# Minibinder mutations against a DUF4488 domain-containing protein

The starting design is a 64-residue minibinder with three helices and an N-terminal loop. Modelling finds no reliable position for it on the target, a DUF4488 domain-containing protein from Bacteroidota. All structures and binding effects here come from calculation rather than experiment.

Target sequence: MTKLKTILILLVLMLGLQQSYSQVYKFQTTGFSVLEKDSKGKWGKWSDLANVNLIVTLDTNKNRIVVYSQEIQLYEIVNYEDKQESDSDEIYPFTCTDVDGEKFTISIITRKNQSNRKQMYINQKNTIIVYNIVNFIEKEDK

Starting binder: MSFPNLDENMTFEDMKRMLKQMAEISDEEDVEEVLKFVFGSNEKAVKIFLKIWKYFKRKRKRKR

Here is the predicted structure of the unmutated complex.
Amino acid sequence: MTKLKTILILLVLMLGLQQSYSQVYKFQTTGFSVLEKDSKGKWGKWSDLANVNLIVTLDTNKNRIVVYSQEIQLYEIVNYEDKQESDSDEIYPFTCTDVDGEKFTISIITRKNQSNRKQMYINQKNTIIVYNIVNFIEKEDK
Amino acid sequence: MSFPNLDENMTFEDMKRMLKQMAEISDEEDVEEVLKFVFGSNEKAVKIFLKIWKYFKRKRKRKR
């Protein structure tokens, strides 16, 4: 009886610790801009900032970033790079792969000199997408 | 009321295509959260589309 209760307590503690290590970070986009290479391989100009409301998830258990647009954007994370910090920026870089296996970087950036606003940069070979993001707060009503 | 948090011009076919993609990659918890974001307080719509997603999810597992 005493040994069984001790085992049950340890199992409950282990489940609680497991929950503490499992994180899915969620963001809501507010806007985006795109920079594309032209047919000559030269970077063009950033598009005008457009409003867009999407959910973005960073799932550290599944090692992926998902942007829930009509065409879903799935980015597989192959490495969690060290945080970069300066006086102006706090940057969390992620090395990702595309469908062809090519590596690229997604960065989540806090602009410390701009009221700590957040951006997500998706830096691919021919395209850079920037999303303005905020933390997603779930509506809790049950 | 519109679809306030994706695209106001989104059709039913667009949503069905999106749910099919989510059946390949997303867990039920993530899908429900996306649907709640899309439909807001319309819990009936969330439940209906979640059932549609579950149908797609079952069909994919059975082919495996």
């Amino acid at each position: 009886m005493t040994k069984l209760k001790t085992i049950l307590i340890l199992l409950v503690l282990m489940l609680g610790l497991q929950q503490s290590y499992s994180q899915v970070y969620k963001f809501q986009t507010t806007g985006f801009s795109v920079l594309e290479k032209d047919s000559k391989g030269k970077w063009g100009k950033w598009s005008d900032l457009a409003n867009v409301n999407l959910i973005v998830t960073l799932d550290t258990n599944k090692n992926r970033i998902v942007v829930y647009s009509q065409e879903i954007q799935l980015y597989e994370i192959v490495n969690y790079e060290d945080k970069q910090e300066s006086d102006s920026d706090e940057i969390y870089p992620f090395t990702c792969t595309d469908v062809d296996g090519e590596k690229f970087t997604i960065s989540i950036i806090t602009r410390k000199n701009q009221s700590n606003r957040k951006q997500m940069y998706i830096n691919q070979k021919n395209t850079i997408i920037v999303y303005n993001i905020v933390n997603f707060i779930e509506k809790e009503d049950k | 009321m519109s679809f306030p948090n994706l695209d106001e011009n989104m059709t039913f076919e667009d949503m069905k295509r999106m749910l099919k993609q989510m059946a390949e990659i997303s867990d039920e918890e993530d899908v429900e959260e996306v649907l709640k974001f899309v439909f807001g307080s319309n819990e009936k719509a969330v439940k209906i589309f979640l059932k549609i997603w579950k149908y797609f999810k079952r069909k994919r597992k059975r082919k495996r």

Each variant is made from, and compared with, the incumbent, meaning the best design so far. Mutations are always in the binder.

## 1. E33K and S41N

E33K in helix 2 and S41N in a loop together reduce predicted binding. One reverses a charge and the other enlarges a polar side chain. Neither design docks reliably, so no contacts explain the drop.

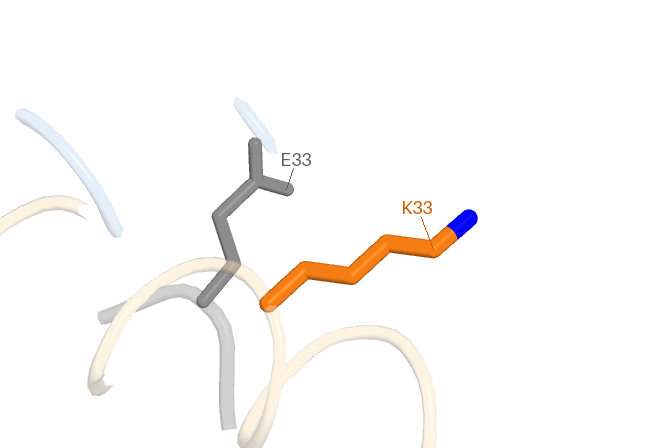
E33K with the old binder overlaid on the new pose (old side chain gray, new orange); target residues, blue in close-ups, are too distant to appear. The close-ups each come from a single predicted structure, whose polar contacts are dashed; the discussion ignores those that don't recur across predictions.

## 2. I25K and V34A

The pairing of I25K in helix 1 with V34A in helix 2 is predicted to be deleterious. Both remove branched hydrophobic side chains, but without a settled pose neither can be tied to the target surface.

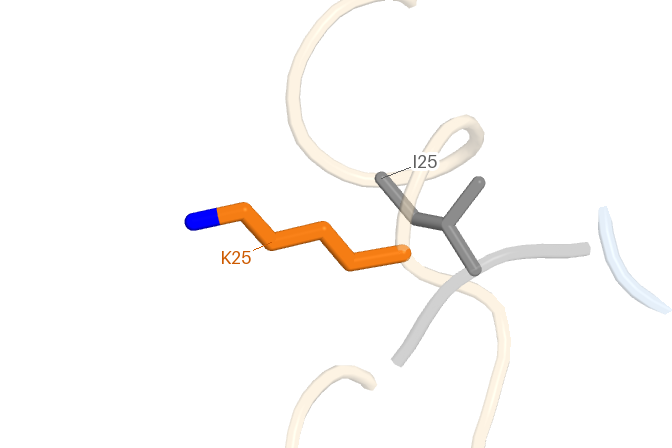
I25K with the old binder overlaid on the new pose, and no target residue near enough to draw.

## 3. I25E

I25E is expected to hurt. Placement remains uncertain, though both charges at this helix 1 position have now accompanied a decline, hinting that it prefers a nonpolar residue.

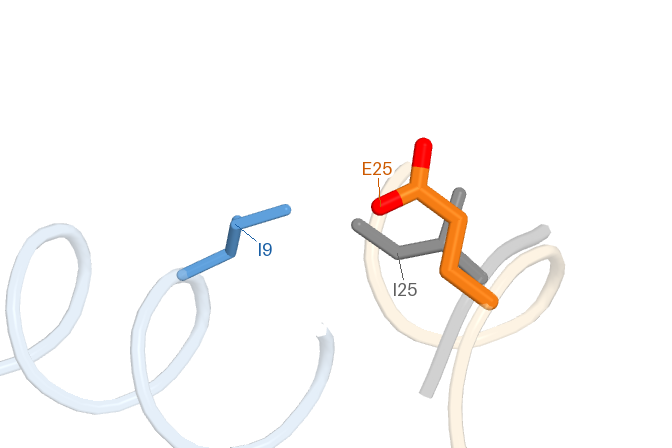
I25E near target Ile9, with the old binder overlaid on the new pose.

## 4. S26M

With S26M, in the loop after helix 1, predicted binding is reduced. A small hydroxyl side chain becomes long and nonpolar, but there is still no dependable interface to interpret.

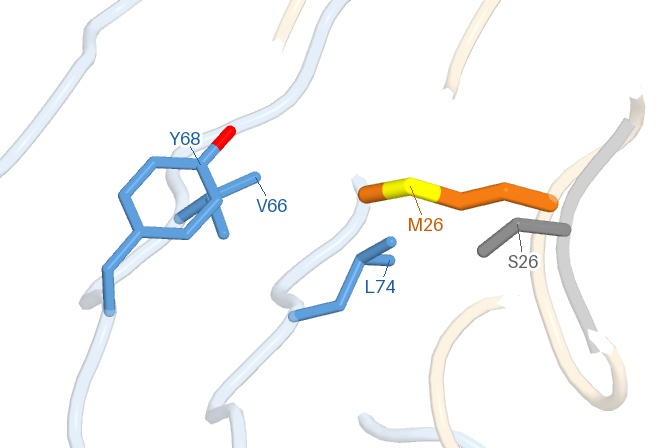
S26M near target Val66, Tyr68 and Leu74, with the old binder overlaid on the new pose.

## 5. M18V

M18V in helix 1 greatly improves predicted binding. The binder now takes a well-defined position, with Val18 against target Gln70. A compact valine may let the helix approach this target loop more closely than a long, flexible methionine does, although the earlier design offers no contacts for comparison. This variant becomes the incumbent.

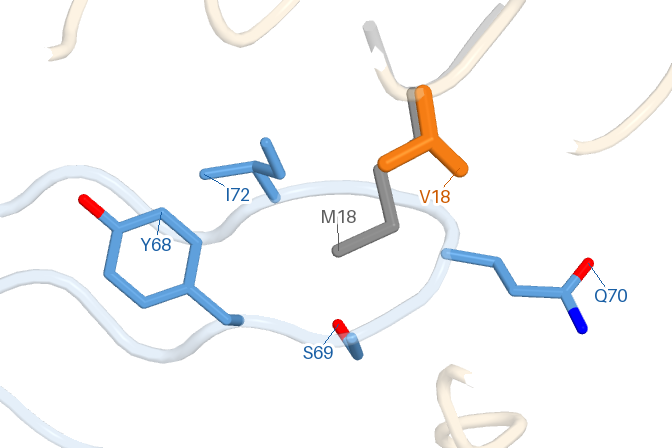
M18V beside target Tyr68, Ser69, Gln70 and Ile72.

## 6. I25A and F37L

Combining I25A with F37L is predicted to be strongly deleterious, and the defined pose disappears. In the incumbent, Ile25 rests on target Ile72 and Leu74 and hydrogen-bonds through its backbone to target Arg64. Phe37, in helix 2, covers target Gln28, Asn53, Ile55 and Phe136. Shrinking both side chains probably weakens two hydrophobic anchors, though their shares cannot be separated.

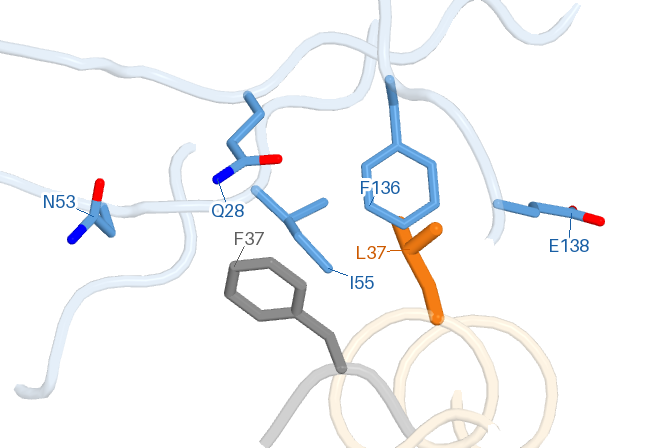
F37L with target Gln28, Asn53, Ile55 and Phe136, the variant overlaid on the earlier design's pose.

## 7. F3Y and I25Y

F3Y and I25Y together are expected to hurt badly. Again the binder has no reliable placement. Phe3, in the N-terminal loop, lies against target Phe32, Gln73, Ile129 and Tyr131 in the incumbent, a largely nonpolar patch that may not welcome a hydroxyl. Tyrosine could also be too bulky for Ile25's site, so either mutation may be responsible.

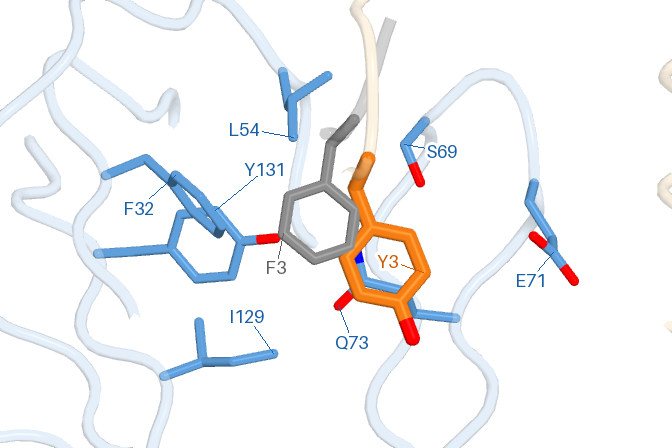
F3Y among target Phe32, Gln73, Ile129 and Tyr131.

## 8. M1N and L6I

Predicted binding is improved by M1N and L6I, both in the N-terminal loop. Asn1 gives up methionine's contacts with target Val34 and Ile129. Ile6 keeps leucine's partners, target Tyr68, Ser69 and Gln70, while binder Phe3 gains contact with Ser69. The loop may be seated better, but the contacts do not show which mutation matters. Both are carried forward.

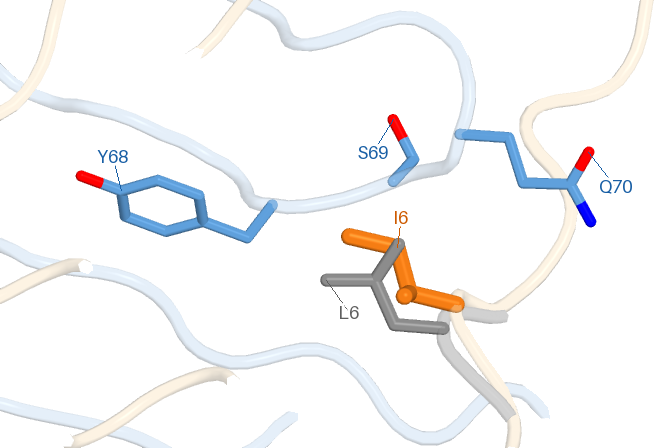
L6I against target Tyr68, Ser69 and Gln70.

## 9. S2I and N5P

S2I with N5P is predicted to be beneficial. Ser2 has no lasting target contact, whereas Ile2 just grazes target Val34 and Ile129. Pro5 trades asparagine's hydrogen bond and packing with target Asn53 for contact with target Val52, and keeps the backbone hydrogen bond to target Gln70. Binder Phe3 loses its Ser69 contact.

Proline may stiffen the loop in a useful shape, and isoleucine adds a little nonpolar surface, but neither is tested alone. Both join the incumbent.

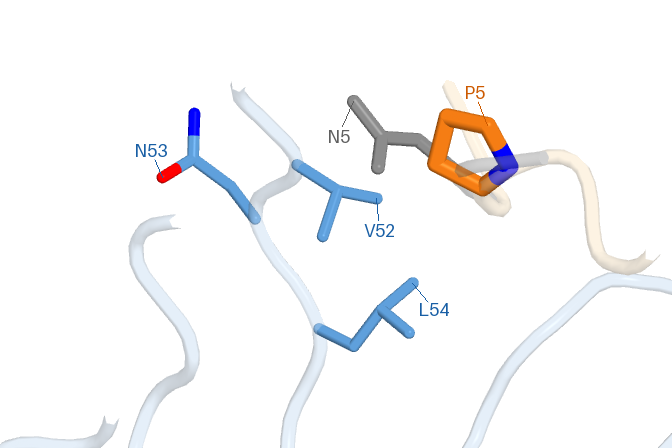
N5P beside target Val52, Asn53 and Leu54.

## 10. F37Y

F37Y reduces predicted binding. Phe37 now touches target Gln28, Asn53, Leu54, Ile55 and Phe136. Tyrosine adds a hydrogen bond to Gln28 but loses Asn53 and Leu54. Accommodating the hydroxyl probably shifts the ring, at a cost the new bond does not repay.

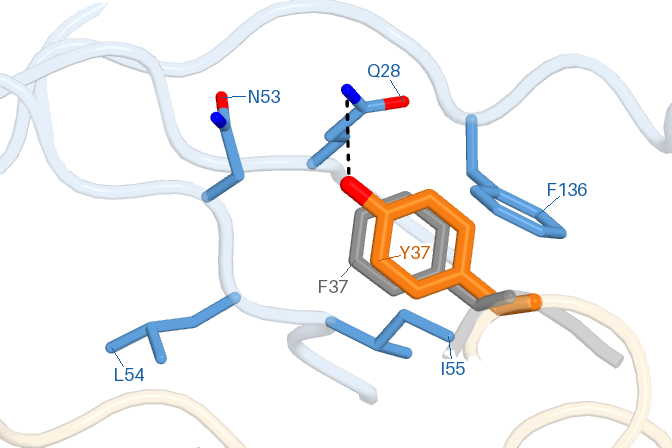
F37Y with target Gln28, Asn53, Leu54, Ile55 and Phe136.

## 11. I25Y and F37Y

When I25Y accompanies F37Y, predicted binding is sharply reduced. Tyr25 retains the backbone bond to target Arg64 and contact with Leu74, but loses Ile72. Tyr37 again leaves target Asn53 and Leu54, this time with no hydrogen bond. Binder Phe3 gains target Phe32, while binder Asp27 comes near the like-charged target Asp59.

The drop exceeds that of F37Y alone, suggesting that a flat ring fits the Ile72 and Leu74 patch less well than isoleucine.

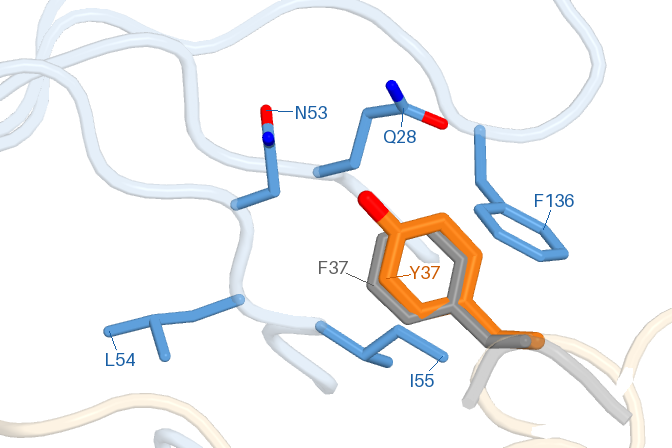
F37Y, in the variant with I25Y, beside target Gln28, Ile55 and Phe136.

## 12. S26M and F37Y

S26M plus F37Y is expected to hurt considerably. Met26 still touches target Tyr68 but lacks serine's hydrogen bond to it. Tyr37 bonds to target Gln28, yet its packing narrows to Ile55 and Phe136. Binder Met22 loses target Tyr68, and binder Glu33 loses target Phe136. New contacts from the N-terminal loop to target Phe32 and Tyr131 apparently do not compensate.

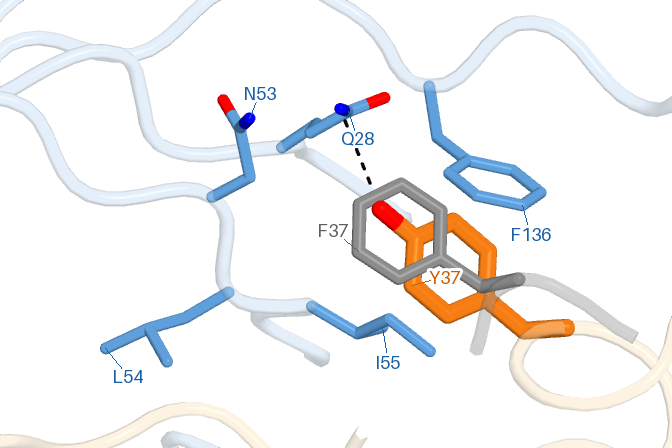
F37Y, in the variant with S26M, beside target Gln28, Ile55 and Phe136.

## 13. F37Y and R60Y

F37Y with R60Y, in helix 3, is predicted to be deleterious. Neither arginine nor tyrosine at position 60 holds a target contact. Tyr37 keeps target Asn53 here but still misses Leu54. The outcome resembles F37Y alone, so R60Y probably contributes little.

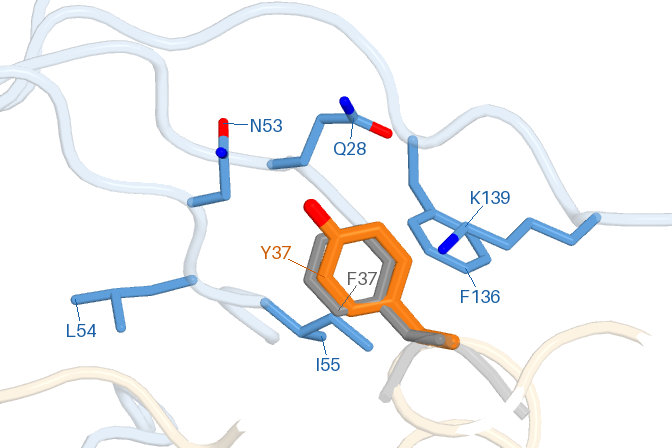
F37Y, in the variant with R60Y, beside target Gln28, Asn53, Ile55 and Phe136.

## 14. P4M

P4M leaves predicted binding essentially unchanged. Both residues lie against target Gln70 and form a backbone-to-backbone hydrogen bond with it, which may explain the tolerance. The backbone of binder Asn1 and Ile2 gains hydrogen bonds to target Ser69, Glu71 and Gln73, while Phe3 loses target Gln73 and Phe37 loses target Leu54. That last loss suggests Leu54 contact alone does not account for the F37Y results. The incumbent keeps Pro4.

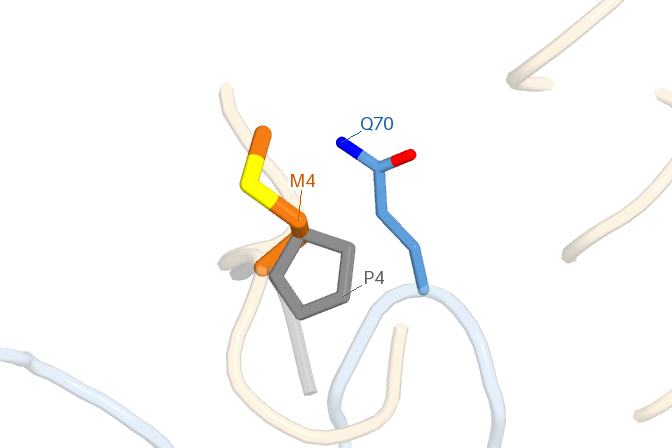
P4M against target Gln70.

## 15. S26M

On the current incumbent, S26M alone is predicted to be strongly deleterious. The hydrogen bond to target Tyr68 again goes, as does binder Met22's packing on that ring. Binder Glu33 loses target Phe136, and Phe37 loses target Gln28. The binder gains a salt bridge from Asp30 to target Lys62 and contacts from Ile2 and Phe3 to target Phe32.

These scattered changes suggest that the whole binder shifts. Serine's small size and hydroxyl probably both help it seat against Tyr68.

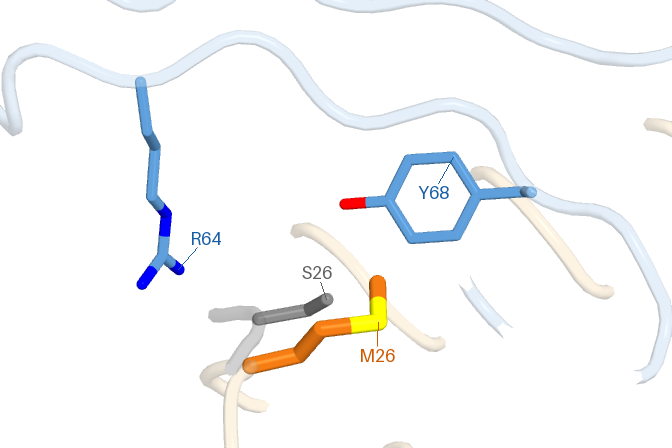
S26M beside target Arg64 and Tyr68.

## 16. R17H and F37Q

Predicted binding is reduced when R17H in helix 1 is paired with F37Q. Arg17's salt bridge to target Glu71 becomes a hydrogen bond from the shorter, mostly neutral histidine. Gln37 keeps only target Ile55 from the ring's former partners. Binder Met22 also loses target Ile72, Asp27 approaches target Asp59, and Asp30 gains a salt bridge to target Lys26. Both mutations plausibly cost something, but neither is isolated.

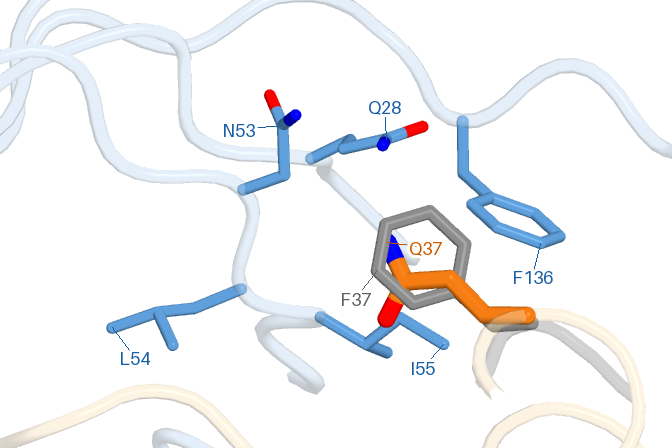
F37Q with target Gln28, Asn53, Leu54, Ile55 and Phe136.

## 17. P4M and F39Y

Together, P4M and F39Y are predicted to be neutral. Met4 again preserves the interactions with target Gln70, and the binder's N-terminus gains contacts to target Ser69 and Glu71 as Phe3 loses Gln73 and Phe37 loses Leu54. Position 39 in helix 2 makes no lasting target contact with either ring, consistent with its hydroxyl mattering little. The incumbent stands.

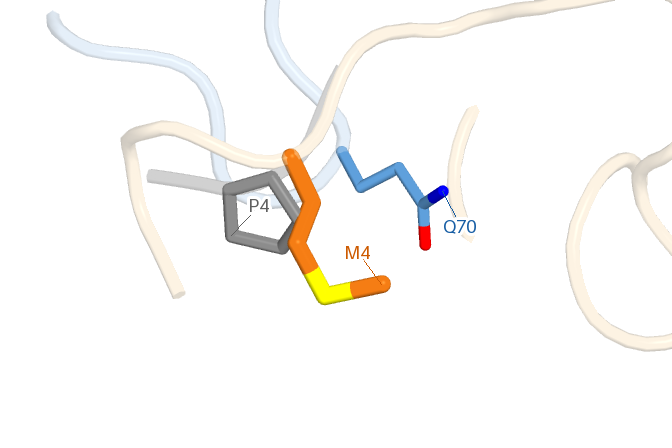
P4M, in the variant with F39Y, against target Gln70.

## What the target wants from a binder

The best design is variant 9, carrying M1N, S2I, N5P, L6I and M18V. Its predicted binding is greatly improved over the start, and its interface is modelled with confidence.

Final binder: NIFPPIDENMTFEDMKRVLKQMAEISDEEDVEEVLKFVFGSNEKAVKIFLKIWKYFKRKRKRKR

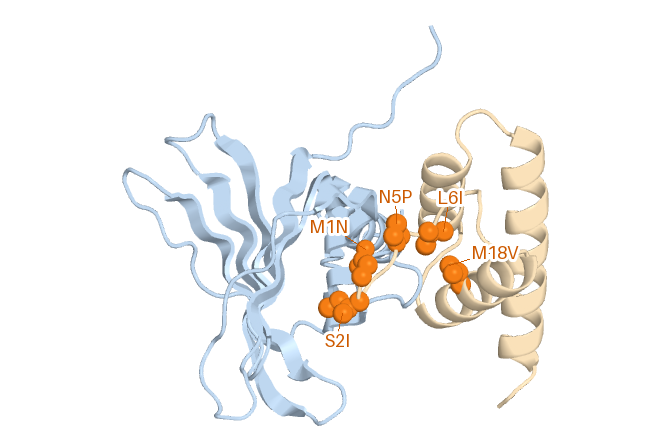
The final complex, with the target pale blue, the binder pale orange and side chains that differ from the start as orange spheres.

The predictions favor a binder that wraps the target loop from Tyr68 to Ile72. Binder Pro4 and Pro5 make backbone hydrogen bonds to target Gln70, while Ile6, Met10 and Val18 pack around it. Valine at position 18 brings the largest predicted gain. Binder Gln21 bonds to this loop's backbone, Met22 covers target Tyr68 and Ile72, and Arg17 supplies a positive charge for target Glu71.

Around that center, the models favor a branched aliphatic residue at binder position 25 for target Ile72 and Leu74, and a small hydrogen-bonding residue at 26 for target Tyr68. Phenylalanine is preferred at 37, against target Ile55 and Phe136. Binder Phe3, beside target Ile129, also appears worth keeping, though it is changed only in combination.

The predictions argue against methionine at 26, tyrosine at 37, and charge or aromatic bulk at 25. Smaller residues at 25 and 37 also fare poorly, but only in paired mutations. Positions 4 and 39 appear more tolerant, and an extra hydrogen bond or salt bridge is not expected to help if it disturbs the main packing.